Designing a minibinder for a BspA family leucine-rich repeat protein

This site posed a problem of mixed chemistry: its loops exposed tryptophans and aliphatic side chains among arginines and acidic residues, so a binder had to cover greasy surface while accommodating charges of both signs. The target was a BspA family leucine-rich repeat surface protein from Cylindrotheca closterium, possibly a single domain of it.

Target sequence: MEDLLSYSPTFNEDISNWDVSSVTTMRSMFWGAELFNQDLSSWDVSSVTSMRSMFNSASAFDQDLTSWDVSSVTTTRSMFAEASSFNGDLSSWDVSSVTEMTWMFWLAESFNGDLSSWDVSSVTDMSAIFHEAASFNQNLCAWGLRIPNNADVSIPFVETNCLSTSQPNLTGTPPGPFCHVC

Starting binder, 65 residues with two helices facing the site: LEKEIKEFEYEVKFFYRKSKEYLKVVSETGLDAESDEEVEGVMSLSELNKFRERLVKKEKKLLKQ

A model of the two together, with the target as the first chain:
Amino acid sequence: MEDLLSYSPTFNEDISNWDVSSVTTMRSMFWGAELFNQDLSSWDVSSVTSMRSMFNSASAFDQDLTSWDVSSVTTTRSMFAEASSFNGDLSSWDVSSVTEMTWMFWLAESFNGDLSSWDVSSVTDMSAIFHEAASFNQNLCAWGLRIPNNADVSIPFVETNCLSTSQPNLTGTPPGPFCHVC
Amino acid sequence: LEKEIKEFEYEVKFFYRKSKEYLKVVSETGLDAESDEEVEGVMSLSELNKFRERLVKKEKKLLKQ
Repeated sequence: MEDLLSYSPTFNEDISNWDVSSVTTMRSMFWGAELFNQDLSSWDVSSVTSMRSMFNSASAFDQDLTSWDVSSVTTTRSMFAEASSFNGDLSSWDVSSVTEMTWMFWLAESFNGDLSSWDVSSVTDMSAIFHEAASFNQNLCAWGLRIPNNADVSIPFVETNCLSTSQPNLTGTPPGPFCHVC
Repeated sequence: LEKEIKEFEYEVKFFYRKSKEYLKVVSETGLDAESDEEVEGVMSLSELNKFRERLVKKEKKLLKQ
């Protein structure tokens, strides 16, 4: 499934009946699919380990992904980068295996989901995770107690709607800020 | 304005660091620089180019202030 529909700007077919249960990577699957906005909630993604750039530049995509079992995913790098319409509820996702979230919501201009419950303790790179996500404003202070002290947390909140866009200090007492003052 | 400039300097430092990581991997592995193939943990050339273009736009905006 890697790159399958990459740069297919007019593609918007109903693919909800596809059997993806044995797919291990969905890297760049809908990259640049600017009109794509089909219901994928029925997909069994439990075997997927990489969702890197899956919806990158899928500017019309805004579907419910709460049913997805992402517990095997290790990278979400750029997954929703430039997905300017996406504002799905991802709070139920088990991201405890994810090590890389770099750019996950870069320029995701409509995204403001509450991710405070995410177990980010395996993440070693979340640099620019919400960079230019202009609508994002969620209290992520709970992340400060979980993120490894050596993780890359560069520029996560620059150009967001956060109450504090300042660079997090992971060794602070308390660690932060994380979109809000902690 | 001072806060915006400090944040822009952080963004430029981030870009420079990630570009050096990419170039180091290319130099060590001999990967084709024209390919957008990824190496685990390293930003792709296309990701770096998109970020650079946004930095150029932001610099122009700040200079008009």

Nothing was measured in the lab; all structures and outcomes were computed. Each candidate added several swaps to the baseline, the best binder up to that point, and was compared with it.

Candidate 1. F14M, E47P and F51L lowered predicted affinity, and the baseline stood. The binder's F14 had rested against target S127, A128, S154 and I155, and its F51 against target W103, H131 and I155. Binder E47 had paired with target R77. The candidate could not be placed reliably, but losing aromatic surface and putting proline in a helix were both plausible costs.

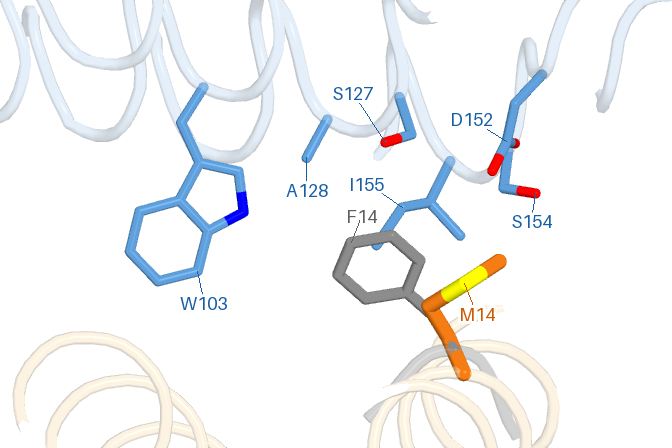
F14M laid onto the earlier pose near target S127, A128 and I155, with the old side chain gray, the new one orange and target residues blue. The close-ups each come from a single predicted structure, whose polar contacts are dashed; the text counts only contacts that most of the models share.

Candidate 2. With E38K, L48N and K50M, the binder was predicted to bind more weakly, so the swaps were dropped. Binder E38 had formed salt bridges with target R27 and R52, and binder K50 with target E82; L48 had no consistent partner. No dependable pose emerged, though lysine beside arginines would be expected to repel, and methionine cannot form an ion pair.

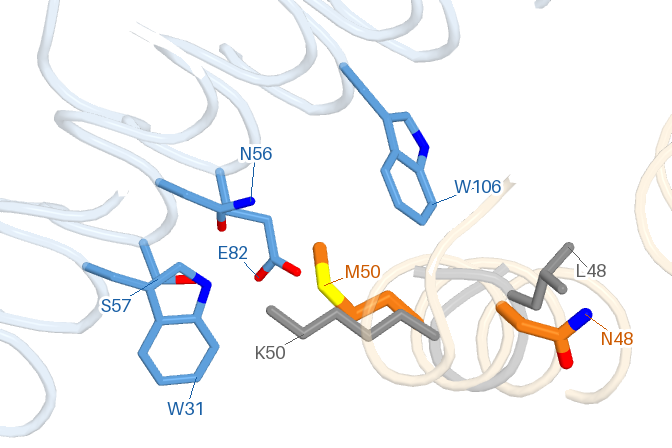
K50M and L48N, shown with target W31, E82 and W106.

Candidate 3. E7Y, E11I and F14N decreased predicted affinity and were discarded. The binder's E7 and E11 had hydrogen-bonded to target T165 and H131, respectively. The new placement was uncertain, but small, polar asparagine seemed a poor substitute for the ring against target A128 and I155.

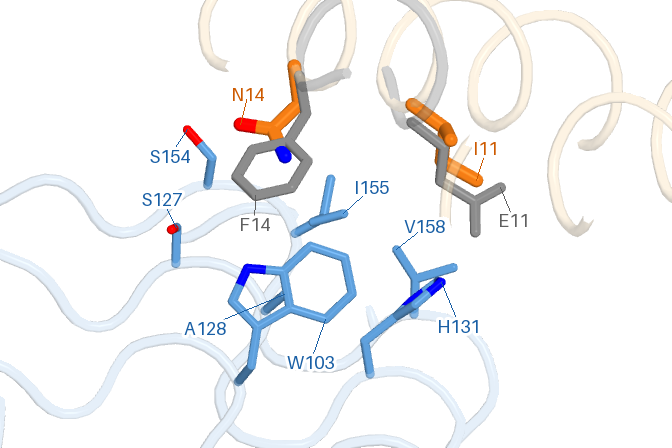
F14N and E11I, shown with target A128, H131, I155 and V158.

Candidate 4. F14W and D36S increased predicted affinity and gave a new baseline. The binder's W14 stayed against target S127, A128 and I155, reached target W103 and hydrogen-bonded to S127, which phenylalanine's ring cannot do. Binder E11 also no longer sat close to the like-charged target E132. Position 36 made no lasting contact either way, so the larger ring was the likelier cause, although it was not tested alone.

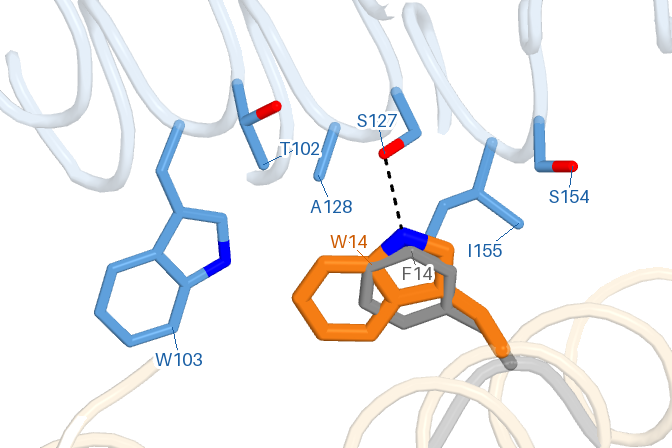
F14W, shown with target W103, S127, A128 and I155.

Candidate 5. After E4K, E38Y and S46F, the binder was predicted to bind more tightly, and all three were kept. The contacts did not explain this: binder E38 gave up its salt bridge and backbone hydrogen bond with target R27, and none of the new side chains consistently touched the target here.

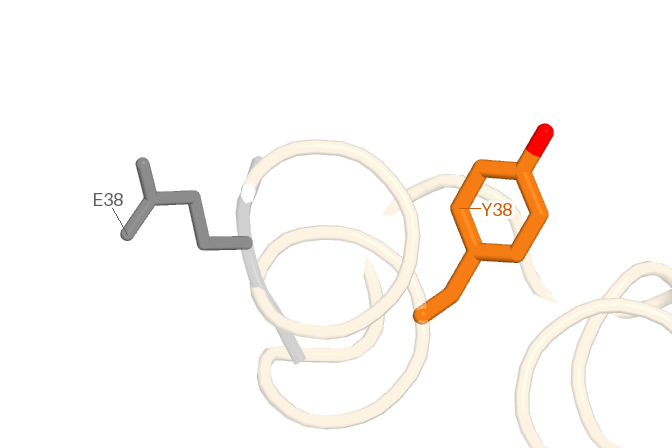
E38Y, with the old binder laid onto the new pose and no target residue close enough to draw.

Candidate 6. Y22R, E40A and R54Y caused a large decrease in predicted affinity, leaving the baseline in place. Binder Y22 had hydrogen-bonded to target R77, while the binder's E40 and R54 had paired with target R27 and E132. The candidate had no reliable pose. Removing those ion pairs and bringing an arginine near target R77 may all have contributed.

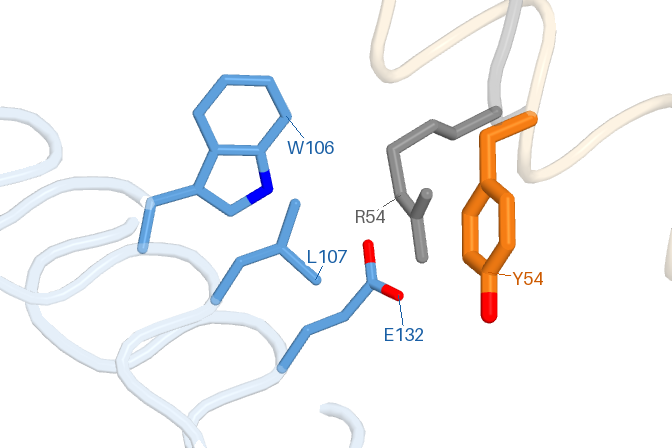
R54Y laid onto the earlier pose near target W106, L107 and E132.

Candidate 7. E11S, E40D and M43L raised predicted affinity and were carried forward. Binder S11 retained the hydrogen bond to target H131 while giving up contact with I155 and V158. The shorter acid, binder D40, paired with target R52 as well as R27, and binder L43 settled against R27 where methionine had only grazed the surface. Binder K58 also gained contacts with target H131, E132 and E159. A closer fit around the arginines was one plausible explanation.

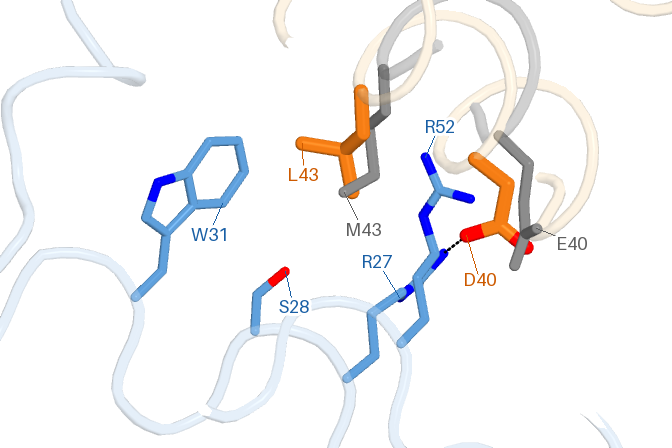
E40D and M43L, shown with target R27, S28, W31 and R52.

Candidate 8. Y10F, F46A and K50V were predicted to make binding much weaker and were not kept. In the baseline, binder Y10 touched target I155 and Q167, binder F46 now lay against target W31, and binder K50 reached across target W106 to E82. No trustworthy pose was found, but alanine and valine probably left the tryptophans less covered, and valine offered E82 no charge.

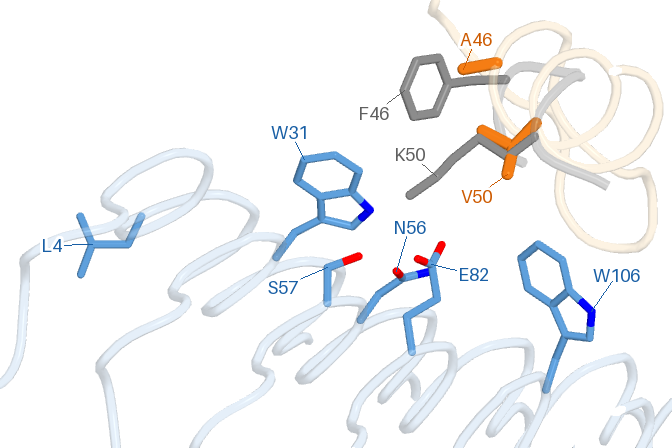
K50V and F46A, shown with target W31, E82 and W106.

Candidate 9. With E7Q, L43A and R54L, predicted affinity decreased, and the baseline was retained. Binder Q7 still touched target V158 and hydrogen-bonded to T165. However, binder A43 only skimmed target R27, and binder L54 met target W106 and E132 without arginine's salt bridge. Binder K58 also lost contacts, including its hydrogen bond to target H131. The second helix therefore seemed the likelier source of the decline.

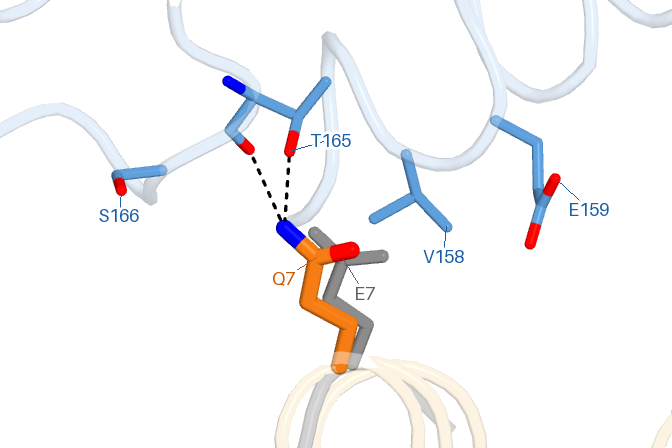
E7Q, shown with target V158, E159 and T165.

Candidate 10. S36R, V39F and K50L sharply reduced predicted affinity and were set aside. Binder R36 gained a salt bridge with target E2 but sat close to the like-charged target R27, and binder F39 lost valine's contact with R27. Binder L50 still touched target W106 but could not pair with E82, suggesting that nonpolar contact alone did not replace lysine.

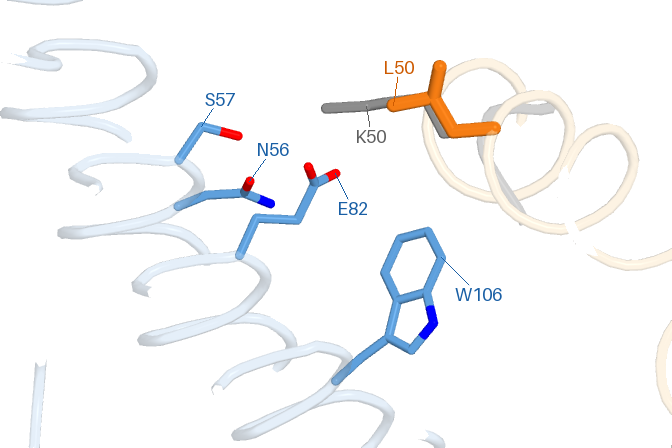
K50L, shown with target E82 and W106.

Candidate 11. The binder carrying Y22V, E47W, K50I and R54H was predicted to bind far more weakly and went no further. Binder Y22 had contacted target R77 and W103. The binder's E47, K50 and R54 had paired with target R52, E82 and E132, respectively, and E47 had also hydrogen-bonded to target S53 and S78. The new pose was unresolved, but stripping this row of charges was a likely cause.

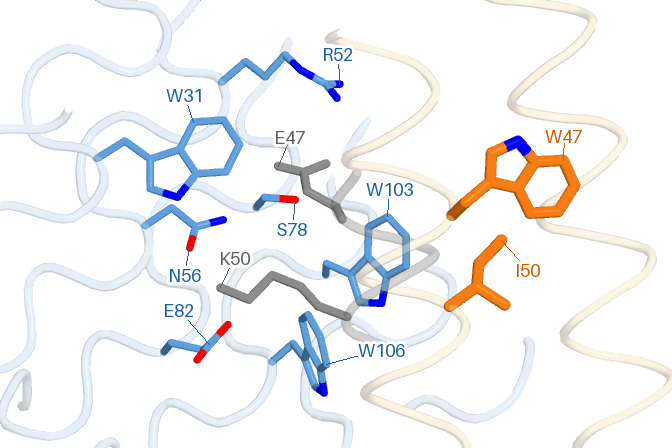
E47W and K50I laid onto the earlier pose near target R52, S78, E82 and W106.

Candidate 12. Y10E and G41A left predicted affinity essentially unchanged, so the baseline stayed. Binder E10 only brushed target I155 and Q167, where tyrosine had rested, and position 41 remained without a partner. Binder Y22 lost contact with target W103, and binder K58 its hydrogen bond to target H131. The ring at position 10 appeared dispensable.

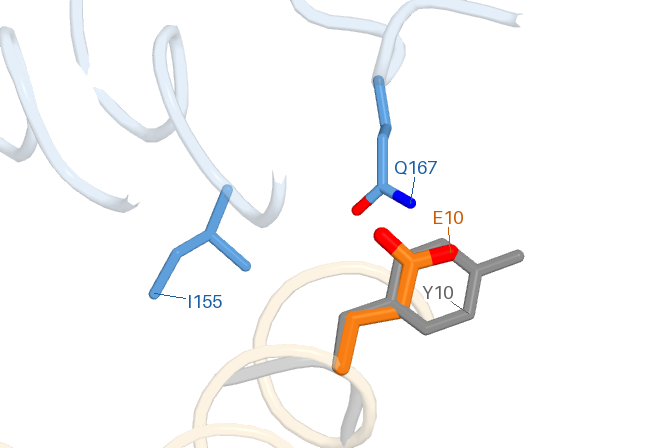
Y10E, shown with target I155 and Q167.

Candidate 13. K3Q, Y22L and E47F produced a steep drop in predicted affinity and were dropped. The binder's Q3 and L22 lost the hydrogen bonds to target T165 and R77, respectively. Binder F47 lay against target N56, S78, W103 and W106 but gave up glutamate's salt bridge and hydrogen bonds. Elsewhere, binder K18 parted from target D152, and binder F51 from target W103. The added ring apparently could not make up for these losses.

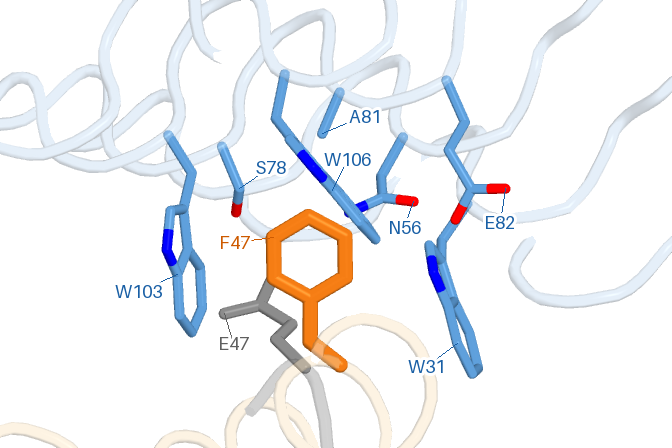
E47F, shown with target N56, S78, W103 and W106.

Candidate 14. Y10E, K13E, S27E and E34S increased predicted affinity, and this became the baseline. Binder E10 again only skimmed target I155 and Q167, and the other swapped positions had no regular target contact before or after. Binder R54 gained closer contact with target E132, but the contacts offered no clear explanation.

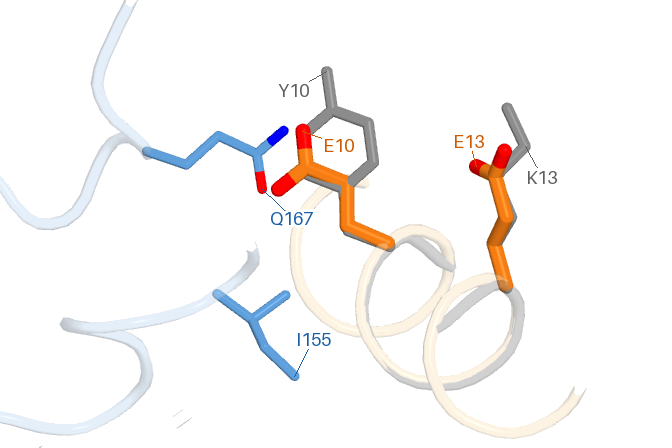
Y10E and K13E, shown with target I155 and Q167.

Candidate 15. With Y22F, L23I and S35P, tighter binding was predicted, and the swaps were kept. Binder F22 lost tyrosine's contacts with target R77 and W103, so these were evidently not essential; positions 23 and 35 stayed off the interface. Binder S36 gained a hydrogen bond to target R27 and binder L43 reached target S28, while binder S44 lost one to target R77. Proline near the start of the second helix may have steadied it, though no swap was isolated.

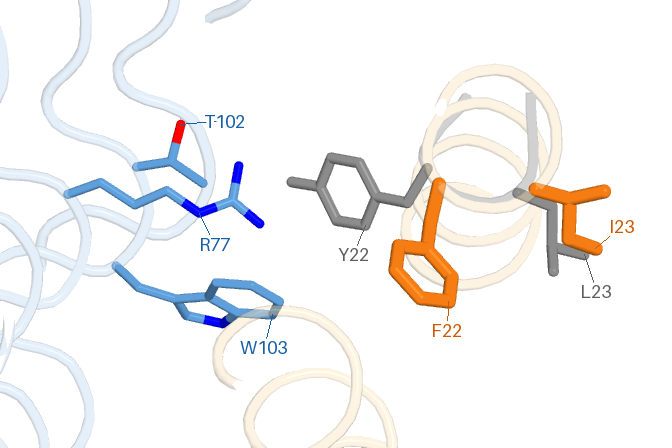
Y22F and L23I, shown with target R77, T102 and W103.

Candidate 15 was the best design overall, combining the swaps from candidates 4, 5, 7, 14 and 15. It had a confidently modelled interface and was predicted to bind far more tightly than the starting binder.

Final sequence: LEKKIKEFEESVEWFYRKSKEFIKVVEETGLDASPSEYVDGVLSLFELNKFRERLVKKEKKLLKQ

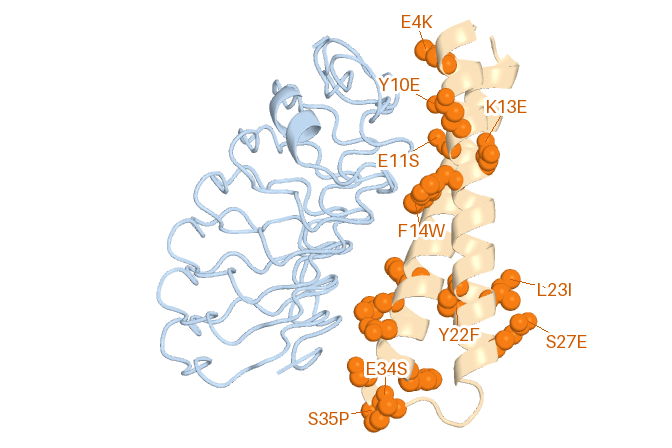
The whole final complex, with the target pale blue, the binder pale orange and side chains that differ from the start as orange spheres.

The predictions favored aromatic contacts flanked by matched charges, although grouped swaps made each position's role an inference. On the binder's first helix, position 14 suited a large ring able to donate a hydrogen bond, with W14 lying among target W103, S127, A128 and I155. The binder's R17 and K18 met target D152, with K18 also reaching D125, while its K3 and E7 hydrogen-bonded to target T165.

On the second helix, the predictions favored a short acid at 40 and leucine at 43 against target R27 and R52. The binder's F46, L48 and F51 covered the patch formed by target W31, W103 and W106. Binder E47 supplied an acid for target R52 and R77, and the long, basic K50, R54 and K58 faced target E82, E132 and E159.

Binder positions 10 and 38 could give up their original contacts, and 22 tolerated phenylalanine. The changes to avoid, as judged by predicted affinity, were shrinking the ring at 14, placing positive charge beside the target's arginines and removing the charge at 47, 50 or 54, even where the replacement found new nonpolar contact.